A tryptophan, part of a patch of aromatic side chains bordered by lysine and arginine, was the landmark of this site on the bacterial very short patch repair endonuclease. The binder was a helical miniprotein of 88 residues. All structures and effects on binding described here came from computation, and none from experiment.

Target sequence: MADFLTPAQRSERMSRIKSRDTKPELVLRSAMHRKGFRFRVNDTRLPGKPDIVFPKYRAAVFVHGCFWHRHPGCSIATTPKSNTAFWMEKFDRNVARDARSREALEASGWRVFTVWECDLKSSAKIAEAAARLAEQLLASRPTGHAEV

Starting binder sequence: SKIEKAKEIVKEYIELAKEPLSKDELLDAIYNVDDLAEDLFPKGGLSEKEAMAIDEVASKVDEDMSEKDLAAAFKKLAKKLEKILDEQ

The predicted pose of the binder on its target:
């Protein structure tokens, strides 16, 4: 009999492979960790598999490439002049998938944040993006207490 | 380079494809391979033609496909990306 991985071993292996990918979310995660935030990565149990999950704040974060996910007003989010119909259809599929993931998470009570890769291109920008995310997490915390 | 890193990563996905993955694991793996390819265009070393060729394979994936068909699609996508990367 072949020795197949268990479900837990498969999950760990899939997470390890993904973590080897060059991803701008790694620099954002580092910055958030240095600010004292604890998080989970690659949580496959959540719709859309958010890049970063902050359970304490019930927050899911997607780190999006500007070209592929169509960052509005961004100079990186160009449309190739050749094969335009192909690219528009591909971009529409990506945007629709992003919208479905957001809707599913929000319906389950999660707050959903997007961080664009253009905001992660320098140490100064990374620090600013992490500070903005931290402010949003803290400012929007559920107040939790029932007033009697 | 991004191309050399991607070559290493896609080999790991090809090895993962030998495992009996669940439907959800297959969909996740397919999206991860597609994301790996997306990092390589327009910057990262792939031409427009190469990026389009990978999407031709990825776009045939339907979340309602059987586990068997998703497993075949995952293998096909990973092998397609590997072939393109090896031609660099």
């Amino acid at each position: 009999m072949a020795d197949f991985l268990t479900p837990a071993q498969r999950s760990e292996r899939m997470s390890r492979i993904k973590s080897r990918d060059t991803k701008p979310e790694l620099v954002l995660r580092s910055a958030m960790h240095r600010k004292g935030f604890r998080f989970r990565v690659n949580d496959t149990r959540l719709p859309g598999k958010p890049d970063i999950v902050f359970p304490k704040y019930r927050a899911a974060v997607f780190v999006h490439g500007c070209f592929w996910h169509r960052h509005p007003g961004c100079s990186i989010a160009t449309t190739p002049k050749s094969n335009t119909a192909f690219w528009m259809e591909k971009f529409d599929r990506n945007v629709a998938r992003d919208a479905r993931s957001r809707e599913a998470l929000e319906a389950s009570g999660w707050r959903v944040f997007t961080v664009w890769e253009c905001d992660l291109k320098s140490s100064a920008k990374i620090a600013e993006a992490a500070a903005r995310l931290a402010e949003q997490l803290l400012a929007s915390r559920p107040t939790g207490h029932a007033e009697v | 380079s991004k191309i050399e890193k991607a070559k290493e990563i896609v080999k790991e996905y090809i090895e993962l494809a030998k495992e009996p993955l669940s439907k959800d694991e297959l969909l996740d793996a397919i999206y991860n391979v597609d994301d790996l390819a997306e990092d390589l265009f327009p910057k990262g070393g792939l031409s427009e033609k190469e990026a389009m060729a990978i999407d031709e394979v990825a776009s045939k994936v339907d979340e309602d496909m059987s586990e068997k068909d998703l497993a075949a699609a995952f293998k096909k996508l990973a092998k397609k990306l590997e072939k393109i990367l090896d031609e660099q």

The binder's first helix lay along the target's Met14, Ile17 and Arg20. Its second ran from the target's Arg10 to that tryptophan, Trp68, and its third met Phe86, Trp87 and Lys90. Each variant was compared with the working design, the best so far, which at first was the starting sequence.

The first variant combined Glu19Asp and Pro42His. The binder's Glu19, in a loop, had touched the target's Phe4 and Leu5, and Pro42, in the second helix, had rested on Phe67. Predicted affinity was lower. Asp19 gained a salt bridge to the target's Arg13 but lost a hydrogen bond to the Leu5 backbone. His42 stayed on Phe67, while the neighbouring Phe41 left it. Either change could have been responsible.

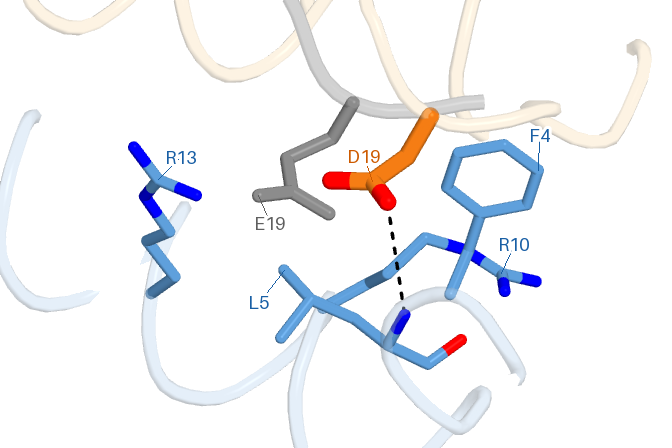
Glu19Asp near the target's Phe4, Leu5 and Arg13, with the old side chain gray, the new one orange and target residues blue. Each close-up shows one of several predicted models, with close polar atoms joined by dashes; the text goes by what most predictions agree on, which may be fewer bonds.

Ile9Arg was paired with Glu38Ile. In the first helix, Ile9 had lain against the target's Arg20 and Asp21; in the second, Glu38 had contacted Trp68 and formed a salt bridge with Lys90. The predicted effect was negative. The binder shifted, with Arg9 hydrogen-bonding to the target's backbone from Arg16 to Lys18. Ile38 touched Trp68 and Trp87 but could not pair with Lys90, one plausible cost.

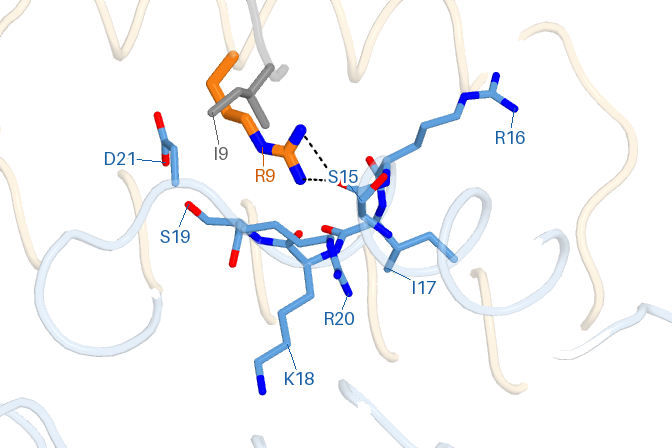
Ile9Arg beside the target's segment from Ser15 to Asp21.

Glu38Asp shortened the same acid, alongside Asp55Met in the third helix, where Asp55 had touched the target's Phe86 and formed salt bridges with Lys90 and Arg93. The pair was predicted to be damaging. Asp38 kept the glutamate's contacts, whereas Met55 traded its salt bridges for wider packing in the aromatic patch. That suggests the lost charge mattered, though the shorter acid may have contributed.

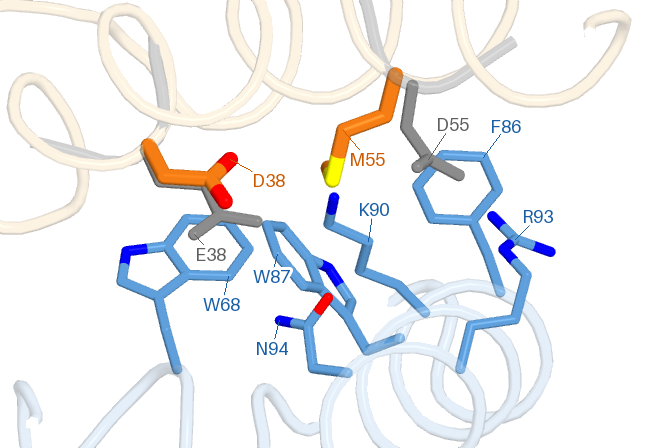
Asp55Met and Glu38Asp among the target's Trp68, Phe86, Trp87, Lys90 and Arg93.

Ala29Val enlarged a second-helix residue that had only grazed the target's Met14, while Glu38Trp replaced the partner of Lys90. Predicted affinity fell. Val29 reached Met14 and Ile17, and Trp38 spread over Trp68, Phe86, Trp87 and Lys90. The added nonpolar contact apparently did not repay the loss of the Lys90 salt bridge and of first-helix contacts with Arg20.

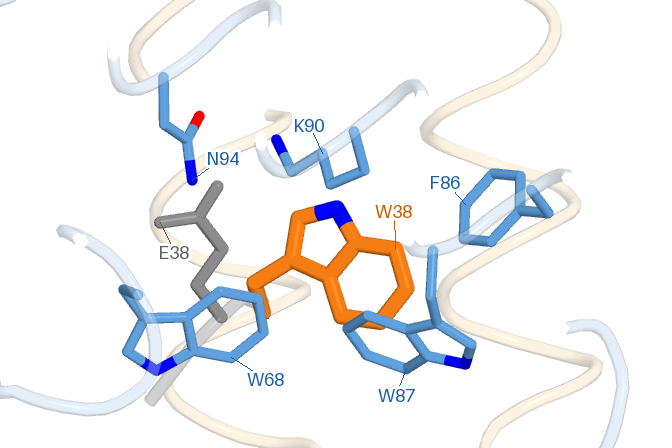
Glu38Trp with the target's Trp68, Phe86, Trp87 and Lys90.

Phe41Val altered the second-helix ring that had nestled among the target's Phe67, Trp68 and Trp87. This change was predicted to be damaging. Valine still met both tryptophans but lost Phe67, and probably covered too little of the aromatic surface.

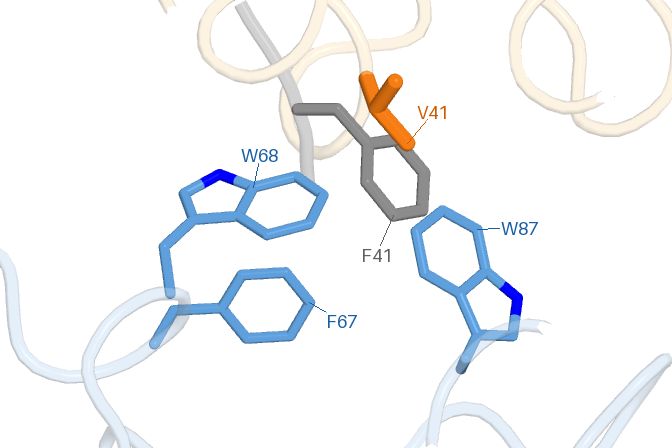
Phe41Val against the target's Phe67, Trp68 and Trp87.

Glu12Tyr replaced a first-helix acid that had touched the target's Ile17 and formed a salt bridge with Arg20. Predicted affinity was far lower. The complex could not be modelled reliably, so lost charge pairing and added bulk remained only possible explanations.

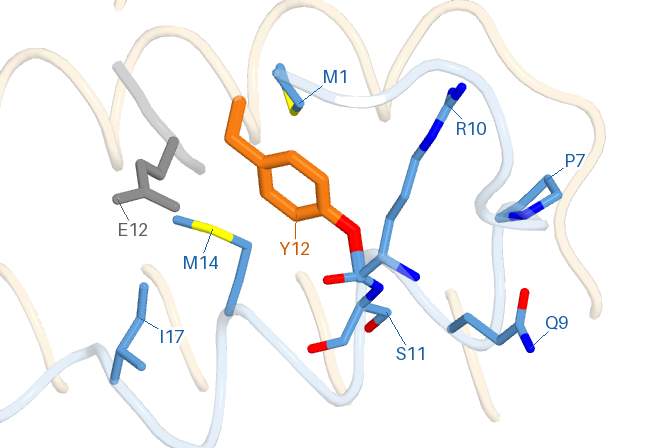
Glu12Tyr with the target's Arg10, Met14 and Ile17.

Phe41Ser put a small polar group in place of the ring that had met the target's aromatic patch. The predicted effect was negative. Only a backbone hydrogen bond to Trp68 survived at this position, consistent with a need for a sizeable nonpolar side chain.

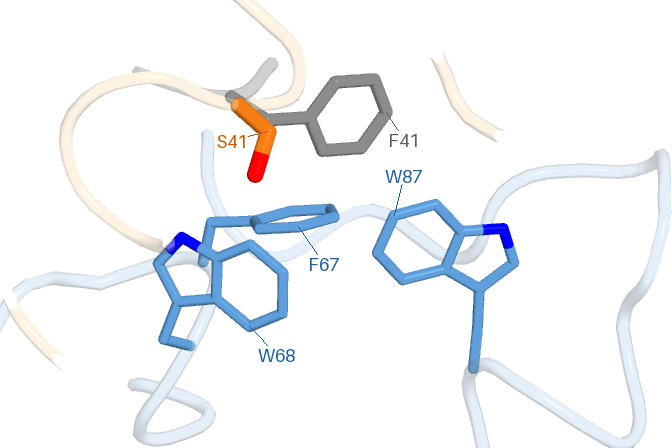
Phe41Ser facing the target's Phe67, Trp68 and Trp87.

Tyr13Arg and Glu38Pro came together. The binder's Tyr13, in the first helix, had leaned on the target's Ile17, and Glu38 had engaged Trp68 and Lys90. The combination was predicted to be severely damaging, and no dependable binding geometry emerged. Proline may have distorted the helix, or arginine may have suited this basic surface poorly.

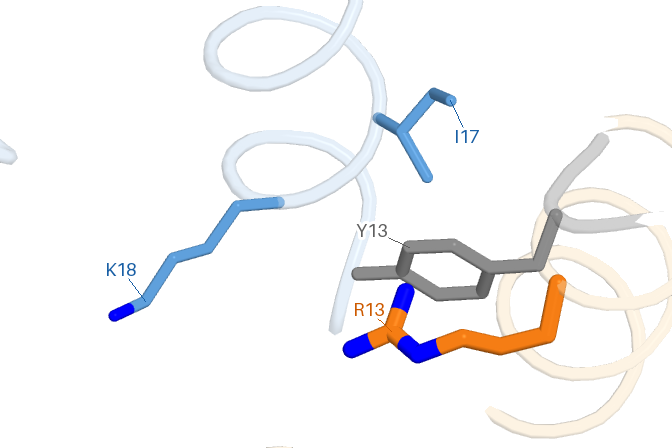
Tyr13Arg, superimposed on the earlier design's pose, near the target's Ile17 and Lys18.

Phe41Leu offered the target's Phe67, Trp68 and Trp87 a bulky aliphatic group instead of a ring. Predicted affinity dropped. Leucine retained the tryptophans, but neither it nor Pro42 reached Phe67. Together with valine and serine, it suggested that the size and flat face of phenylalanine mattered beyond hydrophobicity alone.

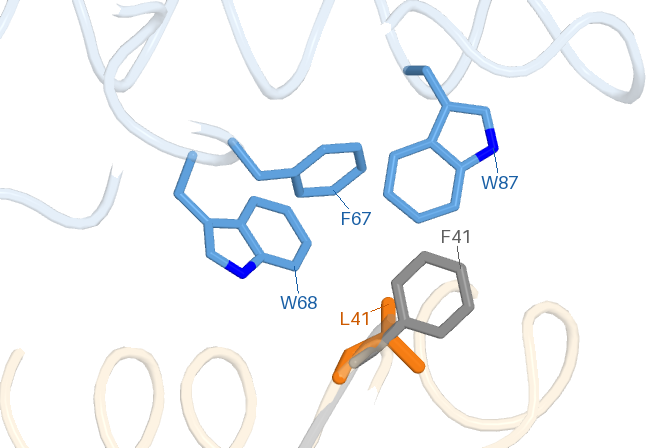
Phe41Leu beside the target's Phe67, Trp68 and Trp87.

Glu25Ser and Glu38Tyr replaced acids at opposite ends of the second helix. Glu25 had touched the target's Met14 and paired with Arg10, as Glu38 had with Lys90. The predicted effect was strongly negative. The binder's placement became uncertain, perhaps because both ends of the helix had lost a charged anchor.

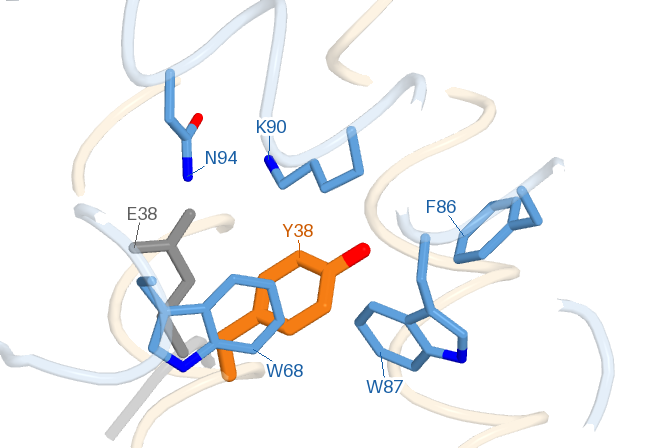
Glu38Tyr, overlaid on the earlier design's pose, with the target's Trp68, Trp87 and Lys90.

Leu16Arg changed a first-helix residue that had sat on the target's Met14 and Ile17. It was predicted to be damaging. The new arginine left Ile17 and approached the target's Arg13, and the helix lost contacts with Arg20 and Asp21. Charge repulsion and poorer nonpolar packing were likely causes.

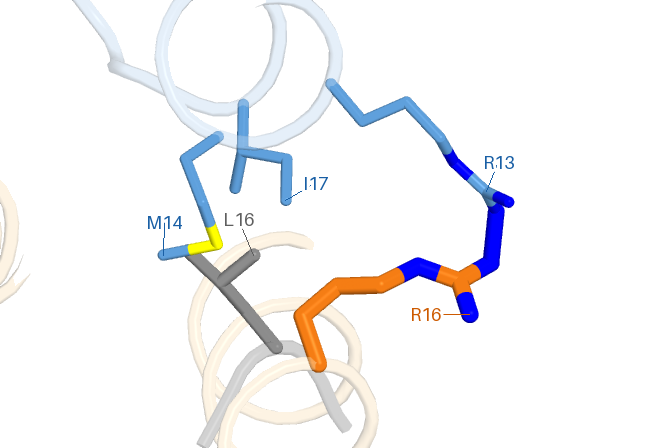
Leu16Arg near the target's Arg13, Met14 and Ile17.

Lys18Phe and Asn32Tyr changed residues of the first and second helices that had merely brushed the target's Phe4 and Lys18, respectively. Predicted affinity was lower. The binder's Phe18 remained peripheral, while Tyr32 settled against the target's Lys18. Salt bridges formed elsewhere, but the first helix lost contacts with Arg20 and Asp21, which may have outweighed them.

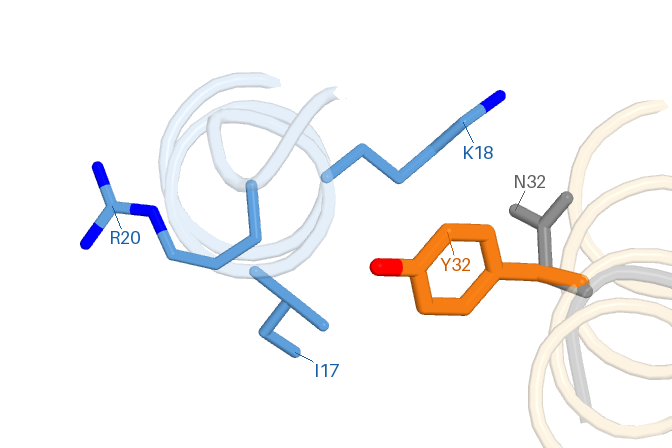
Asn32Tyr with the target's Ile17, Lys18 and Arg20.

Asp24Lys and Pro42Thr both lay in the second helix, where Asp24 had made no lasting contact and Pro42 had rested on the target's Phe67. The pair was predicted to be advantageous and entered the working design. Lys24 hydrogen-bonded to the backbone of the target's Thr44, while Thr42 only skimmed Phe67 and Trp68. Hydrogen bonds also appeared from Asp28 to the target's Lys49 and from Glu38 to Asn94, although the latter had occurred in unsuccessful variants too. The lysine's reach or the removal of a helical proline could have helped.

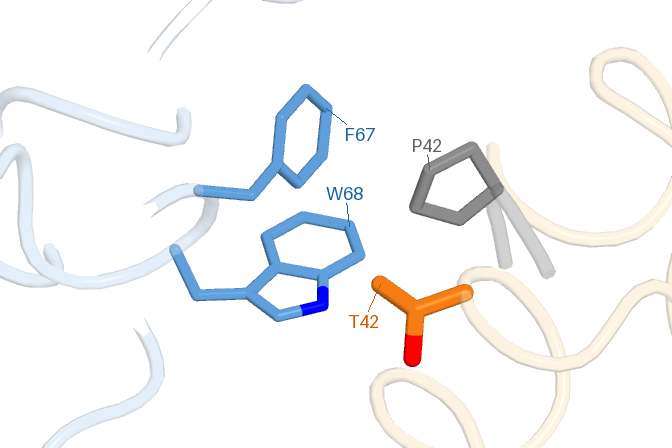
Pro42Thr beside the target's Phe67 and Trp68.

On this new background, Glu38Phe alone replaced the acid that engaged the target's Trp68, Lys90 and Asn94. The predicted effect was negative. The ring packed against Trp68, Phe86, Trp87 and Lys90, but the polar links vanished, as did first-helix contacts with Arg20. Despite its aromatic surroundings, this position seemed better served by an acid.

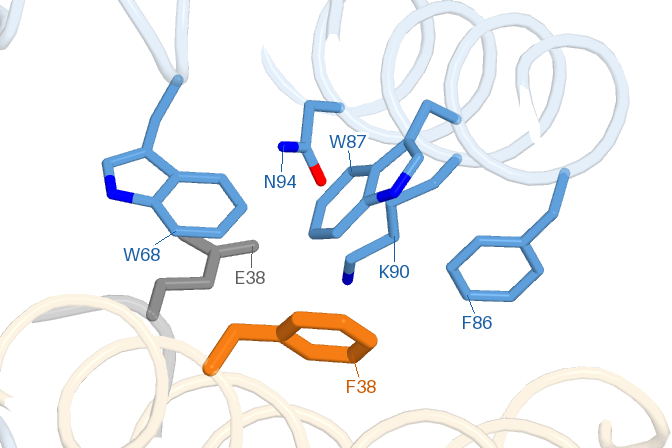
Glu38Phe among the target's Trp68, Phe86, Trp87, Lys90 and Asn94.

Lys5Glu was combined with Glu19Met. The binder's Lys5, in the first helix, had hydrogen-bonded to the backbone of the target's Arg20, and Glu19 had touched Phe4 and Leu5. Predicted affinity was higher, and both changes were kept. Glu5 formed a salt bridge with Arg20, as Glu8 and Glu12 lost contact with it, and Met19 lay against the target's Ala2 and Leu5. Better charge matching and a nonpolar partner for the target's N-terminus were both plausible reasons.

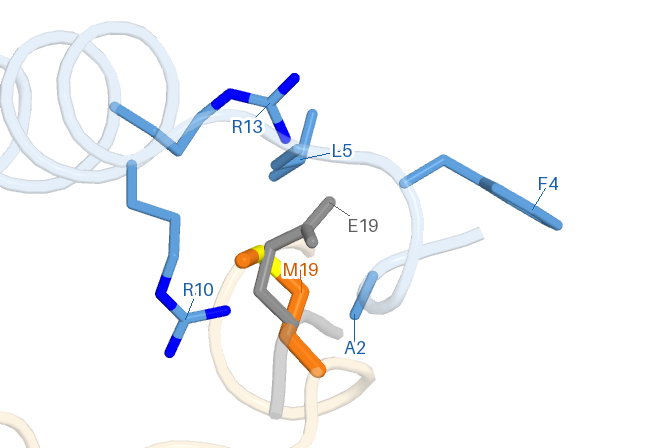
Glu19Met near the target's Ala2, Phe4 and Leu5.

Asp35Glu lengthened a second-helix acid that had paired with the target's Arg97. It was predicted to be tolerated, with essentially no difference, and was not adopted. Glu35 found no steady partner, suggesting that this salt bridge had contributed little.

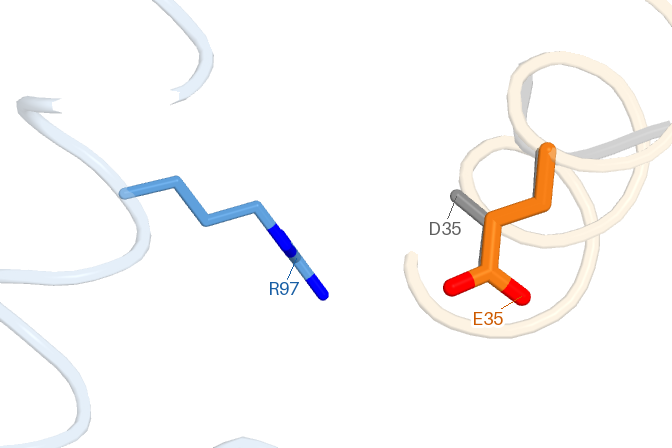
Asp35Glu and the target's Arg97.

Ala58Met enlarged a third-helix residue that had no regular contact with the target. The predicted effect was positive, and the change joined the working design. Methionine made no steady contact either, and a backbone hydrogen bond between the binder's Pro20 and the target's Arg10 disappeared. The contacts did not explain the gain.

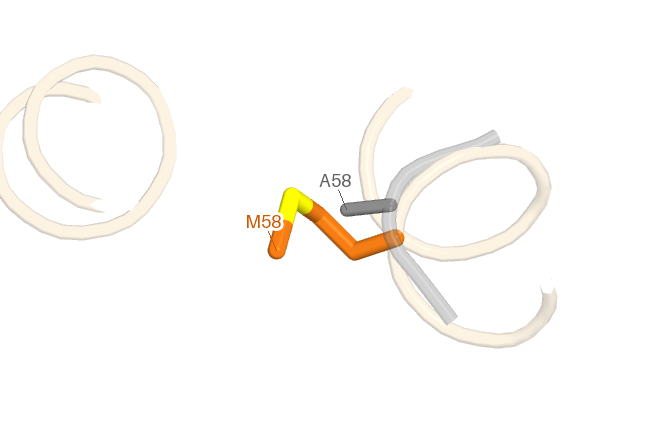
Ala58Met, with no target residue close enough to be drawn.

Glu38Arg reversed the charge of the residue that met the target's Trp68, Lys90 and Asn94. Predicted affinity fell sharply. Arg38 still lay against Trp68 and Lys90, but without the salt bridge or the hydrogen bond to Asn94. Although the binder's Asp55 now paired with Lys90, placing a positive charge beside that lysine probably cost much more.

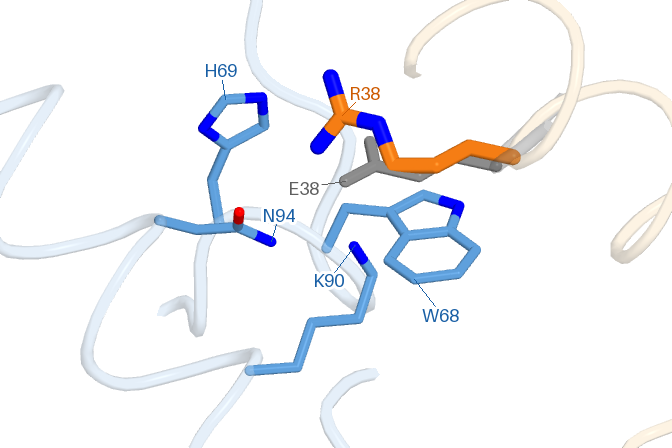
Glu38Arg with the target's Trp68, His69, Lys90 and Asn94.

The best design overall carried Lys5Glu, Glu19Met, Asp24Lys, Pro42Thr and Ala58Met. Its predicted affinity was far higher than that of the starting binder, and its interface was modelled with confidence. In that model Thr42 hydrogen-bonded to the target's Trp68, but the salt bridge from Glu5 to Arg20 did not persist.

Final binder sequence: SKIEEAKEIVKEYIELAKMPLSKKELLDAIYNVDDLAEDLFTKGGLSEKEAMAIDEVMSKVDEDMSEKDLAAAFKKLAKKLEKILDEQ

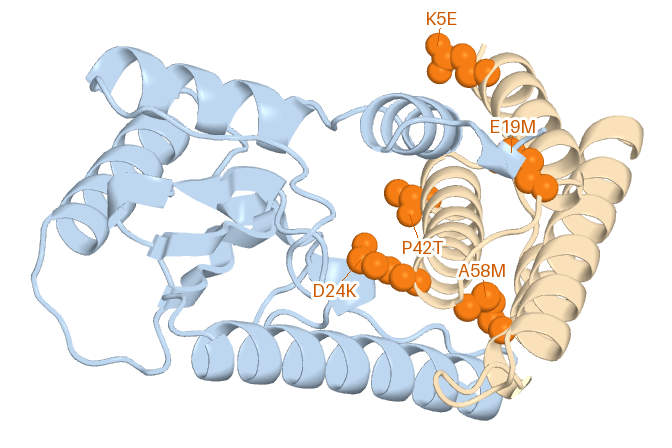
The whole final complex, with the target pale blue, the binder pale orange and side chains that differ from the start as orange spheres.

The predictions favored a binder that met the target's aromatic patch with a ring and its basic border with acids. The clearest preferences, each tested by single changes, were phenylalanine at binder position 41, against Trp68 and Trp87, and glutamate at 38, reaching Lys90 and Asn94. Along the first helix they favored nonpolar Leu16 on the target's Met14 and Ile17, and glutamate over tyrosine at 12. Paired changes gave weaker support for keeping Glu25 opposite Arg10, Asp55 opposite Arg93, and Ile9 and Tyr13 on Ile17. The binder's Glu48, hydrogen-bonded to Ser82, Asn83 and Trp87, and Met52, on Phe86, also carried the interface but were never varied.

Among the additions, the predictions favored Lys24 with Thr42, Glu5 with Met19, and, for no evident reason, Met58. They disfavored smaller side chains at 41, arginine at 16 or 38 where the target was already positive, and giving up the acids at 38 or 55 in exchange for broader nonpolar contact.